# Tuning a minibinder against an HxlR-family regulator

The target was an HxlR-family transcriptional regulator from Actinomycetes. Its site spanned helices, strands and a loop, mixing hydrophobic patches with charged side chains.

Target sequence: MARPGMADNACGIARGLDLLGERWTGLVLRDVLRGVERFTDLQRELGAPPDVLSDRLSKLVAAGVLVQVLYQEQGQRPRPKYVATASGHRLGVVLAALNDWADEFRPLPSGDPSSSRFVDQPTGQLVHVALVANDGRIVDDAQVELEVAG

Starting minibinder, 93 residues: GSMTHEELYRLYLRQKRRGERLIRMFERGEDVDEDEIEETLQAVGRLLAQVQKDIPEDPELKVLFIILFNKLAALDFKLEELRKNVRERKRRQ

Nothing here was measured: every structure was predicted, and every effect on binding reflects a computational assessment of the interface. Each design added mutations to the template, meaning the best binder so far.

## Helix 3 and the scaffold behind it

With F69Y introduced, the predicted verdict for binding was severe impairment. Binder F69 had nestled against target L70, P78, R79 and P80, whereas the variant could not be placed reliably. The added hydroxyl may have been hard to accommodate there.

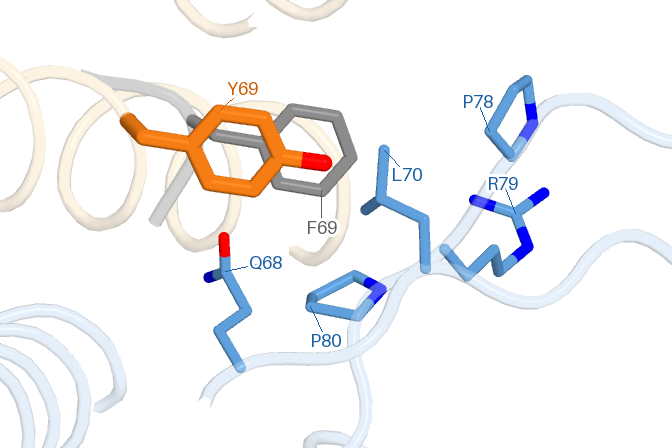
F69Y beside target L70, P78, R79 and P80, with the old side chain gray, the new one orange and target residues blue. Here and below, any dashes link polar atoms that lie close in one sampled model; the text counts only contacts that most of the models share.

Binding-wise, K78Q/E80G was predicted to be greatly impaired. Binder K78 had formed a salt bridge with target D51, and binder E80 another with target R79. With both binder charges removed, no convincing complex emerged, though neither loss could be blamed alone.

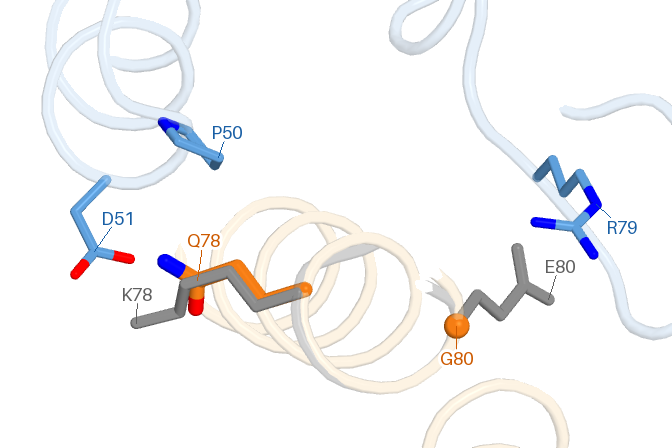
K78Q/E80G overlaid on the template's pose, near target P50, D51 and R79.

Judged against the template, R14A/E57D had a firmer modelled hold. Neither position, in helix 1 and a loop respectively, consistently touched the target before or after, so contacts did not explain the gain. Both mutations were carried forward.

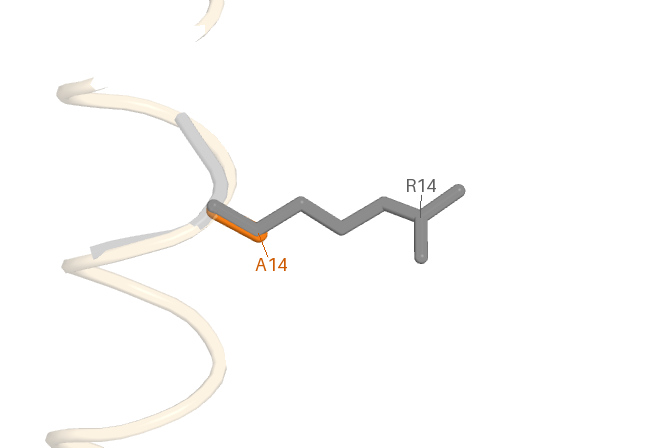
R14A, with no target residue near enough to draw.

For A74K/E80G, the computed verdict was much weaker binding, with no dependable pose. The binder's small A74 had rested on target P50, where lysine may have been too bulky. Glycine also removed the carboxylate facing target R79 and could have loosened the helix.

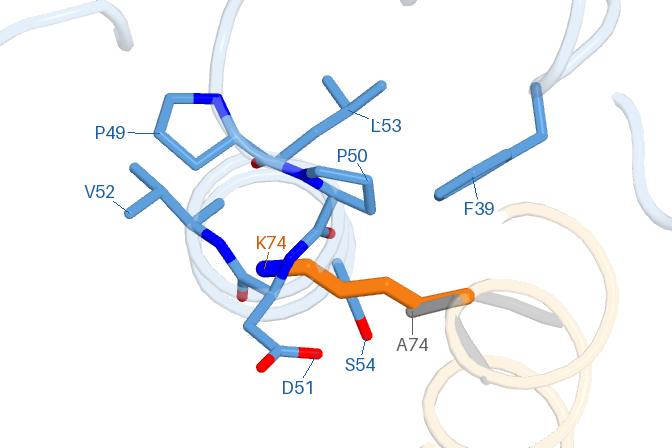
A74K overlaid on the template's pose, near target F39, P50, D51 and S54.

## Around the target's arginines

L41F/D76L/E80K came out heavily impaired in predicted binding. Binder L41 had made a backbone hydrogen bond with target R77, while binder D76 paired with target R77 and R79, and binder E80 with R79. The variant's placement was uncertain, plausibly because leucine and lysine were poor partners for those arginines.

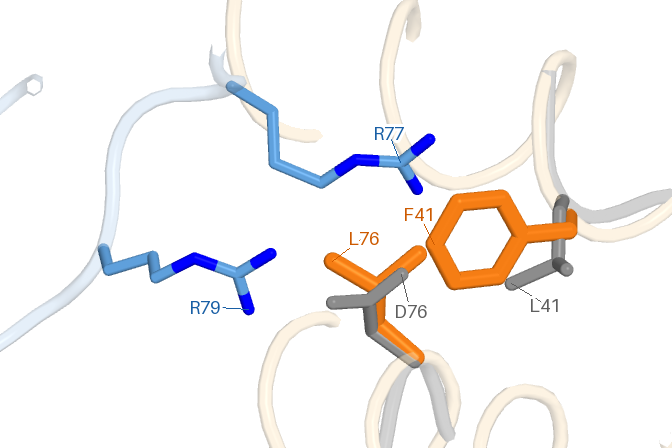
D76L and L41F overlaid on the template's pose, beside target R77 and R79.

The modelled grip of L48A/K71D was looser than the template's. Binder L48 had leaned on target R77 and P78, but alanine only grazed P78. Binder D71 kept a backbone hydrogen bond with target S54 and added another bond to it. Lost packing, along with binder L41's lost bond to target R77, may have outweighed the new contacts.

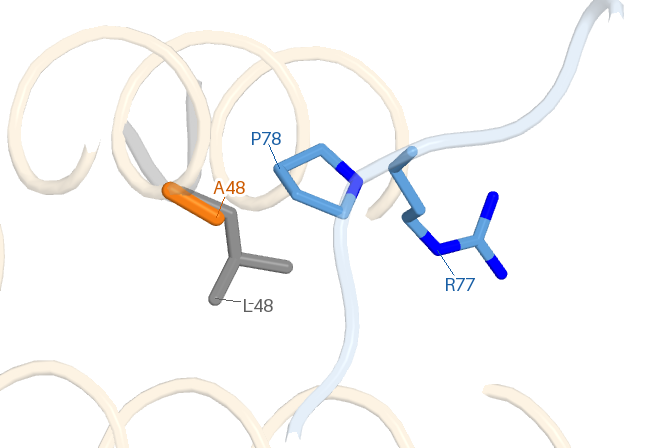
L48A beside target R77 and P78.

Introducing F77H/E80W brought a large predicted setback. Binder F77 had sat among target F39, Q43 and P50, and histidine offered a smaller, more polar ring. Tryptophan could not replace the salt bridge to target R79. Either change might explain why no clear pose formed.

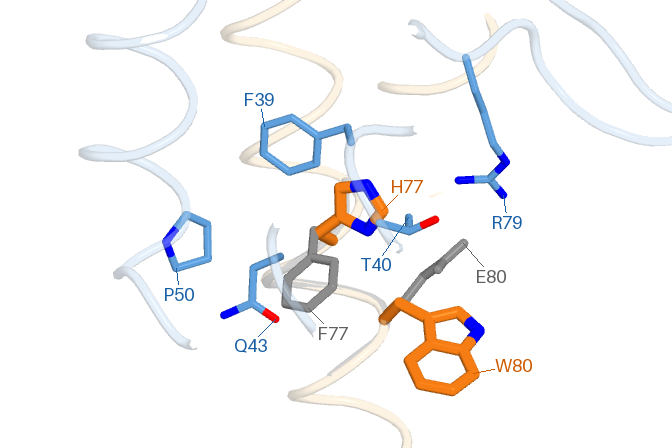
F77H/E80W overlaid on the template's pose, near target F39, Q43, P50 and R79.

## Along the target's strands

In predicted binding, I55M was improved. This binder loop residue went from brushing target L70 to brushing target Q68, too little contact to explain the result. M55 joined the template.

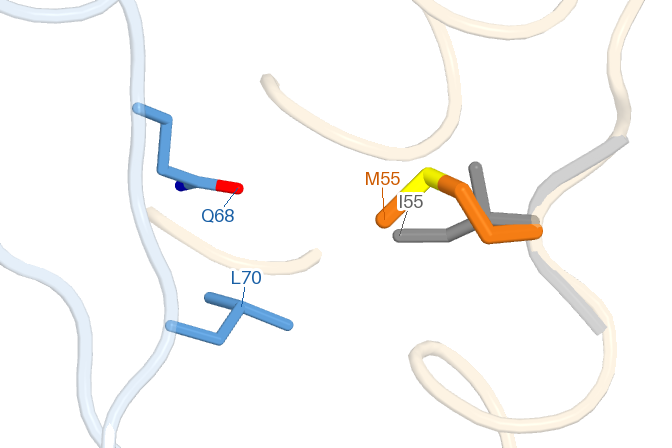
I55M beside target Q68 and L70.

Compared with that template, H5Y/Q52E held on less firmly in the prediction. Binder position 5 made no lasting contact either way, and E52 lay against target L70 and P78 as glutamine had. A charge may have suited those nonpolar neighbors less well. Elsewhere, the binder lost packing on target A62 and S58, while gaining some on P78 and a salt bridge to R44.

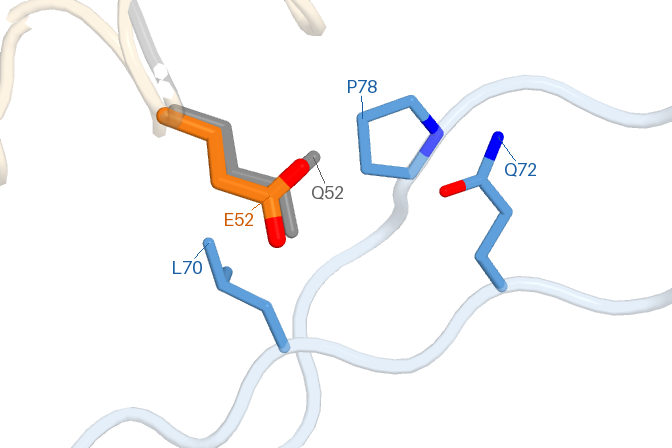
Q52E beside target L70, Q72 and P78.

## The aromatic positions of helix 3

With D76E/F77L, the computed outcome was a steep loss of binding and an unresolved pose. Glutamate kept the charge facing target R77 and R79 but lengthened its reach. Leucine stayed hydrophobic but lacked the ring that had met target F39, T40, Q43 and P50. Shape therefore seemed to matter at one or both positions.

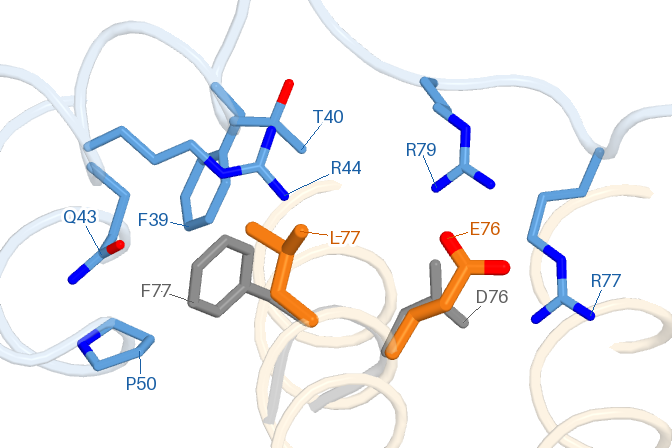
D76E/F77L overlaid on the template's pose, near target F39, P50, R77 and R79.

As for G45V/I66F/F69L, expected binding was far worse. Binder V45 added packing against target R77 and P78, but F66 retained only target V61, losing Q68. Binder L69 touched target Q68 instead of the broad patch that phenylalanine had covered. Together with F69Y, this suggested a close fit for phenylalanine, although the other mutations could have contributed.

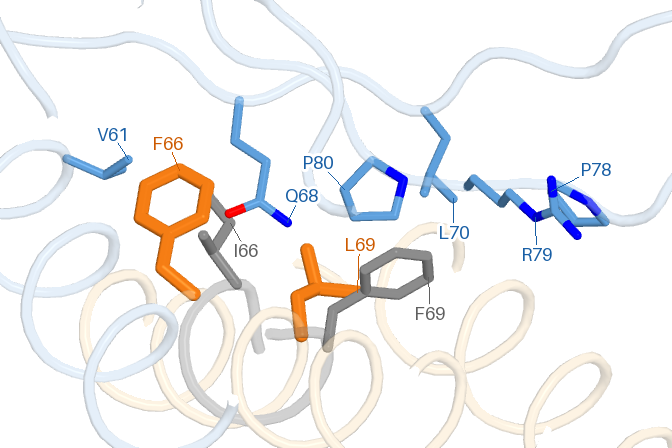
F69L and I66F among target V61, Q68, L70, P78 and P80.

Against the template, M55Y/D76Y/F77S had a much looser predicted hold, with no trustworthy placement. Binder M55 had only skimmed target Q68. The likelier costs were losing the acid that paired with target R77 and R79, and the ring that covered the patch around target F39.

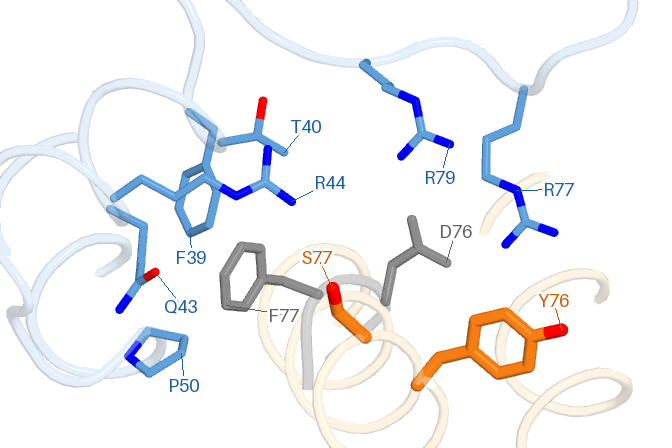
F77S and D76Y overlaid on the template's pose, near target F39, P50, R77 and R79.

## Helix 2 and the charged rim

When E20D/A49V/E80D was introduced, the predicted verdict was a large improvement. Binder E20 had sat near target D51, and the shorter aspartate no longer did, possibly easing repulsion. Binder V49 settled onto target L70 and P78, where alanine had hardly reached P78. Binder D80 formed salt bridges with both target R77 and R79, where glutamate had paired only with R79. Any of these could have helped, and all three entered the template.

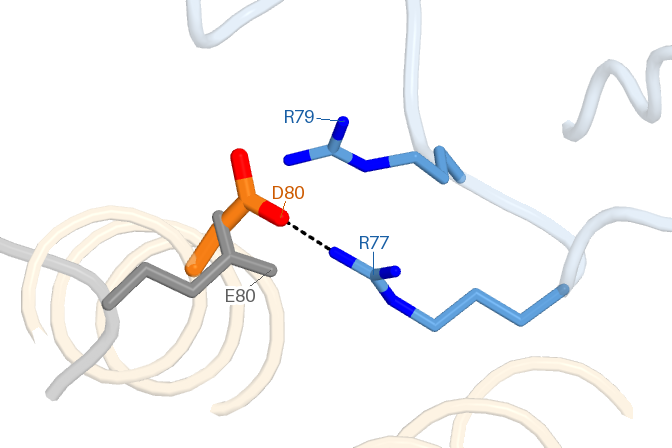
E80D beside target R77 and R79.

Binding-wise, F77Y/D80P was sharply impaired in the model, which found no secure pose. Tyrosine added a hydroxyl to the ring lying on target F39, T40, Q43 and P50. Proline removed the charge shared by the target's arginines and probably strained helix 3.

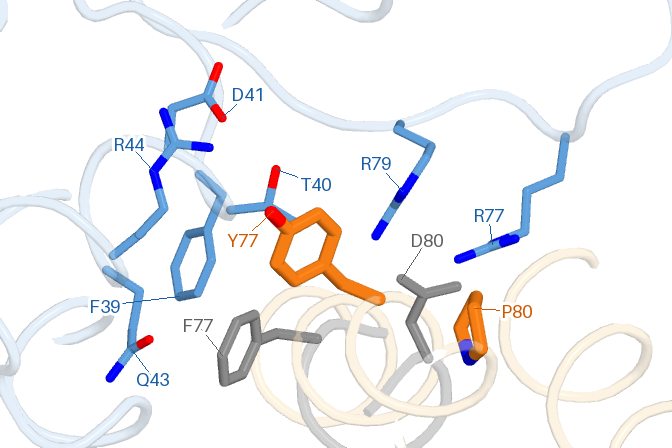
F77Y/D80P overlaid on the template's pose, near target F39, Q43, R77 and R79.

Relative to the template, the computed hold of L41R/Q52M/I66G was far looser. Binder R41 made a backbone hydrogen bond with target R77 but brought like charges together. Binder M52 traded a hydrogen bond to the backbone of target Q68 for packing on target L70 and P78. Binder G66 gained a backbone bond to target Q68 but gave up isoleucine's packing on target S58, V61 and A62. Repulsion and lost packing were both plausible causes.

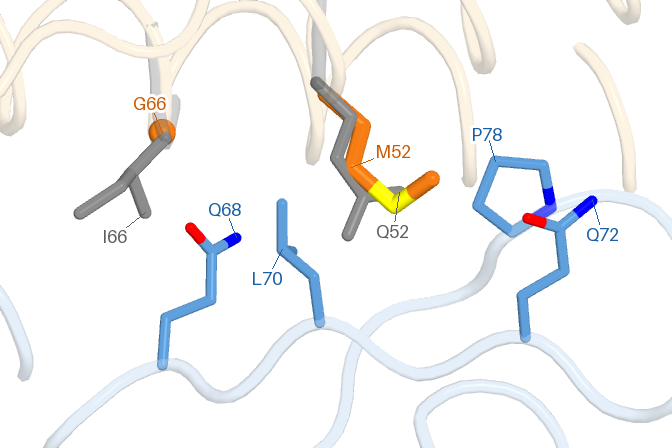
Q52M and I66G near target Q68, L70 and P78, with the old binder overlaid on the new pose.

## The whole interface

The best design carried R14A/E20D/A49V/I55M/E57D/E80D. It was predicted to bind far better than the starting binder, with a confidently modelled interface.

Final sequence: GSMTHEELYRLYLAQKRRGDRLIRMFERGEDVDEDEIEETLQAVGRLLVQVQKDMPDDPELKVLFIILFNKLAALDFKLDELRKNVRERKRRQ

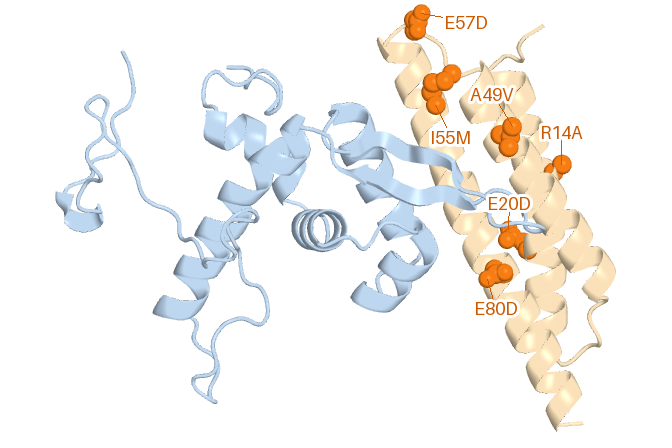
The final complex, with the target pale blue, the binder pale orange and side chains changed from the start as orange spheres.

The predictions favored an interface carried by binder helix 3, with phenylalanine at 69 against target Q68, L70 and P80, and at 77 against target F39, T40, Q43 and P50. Binder I66 and the small A73 and A74 supplied further packing, joined by L48 and V49 from helix 2. Binder N70 hydrogen-bonded with target S54, S58, Q68 and Y82, but was never varied.

They also favored complementary charges: aspartates at binder 76 and 80 for target R77 and R79, and lysine at binder 78 for target D51. Designs fared worse when they replaced either phenylalanine, removed those charges, trimmed binder L48 or I66, or put positive residues beside the target's arginines. Among those setbacks only F69Y was tested alone, so the other warnings remain inferences from combined mutations.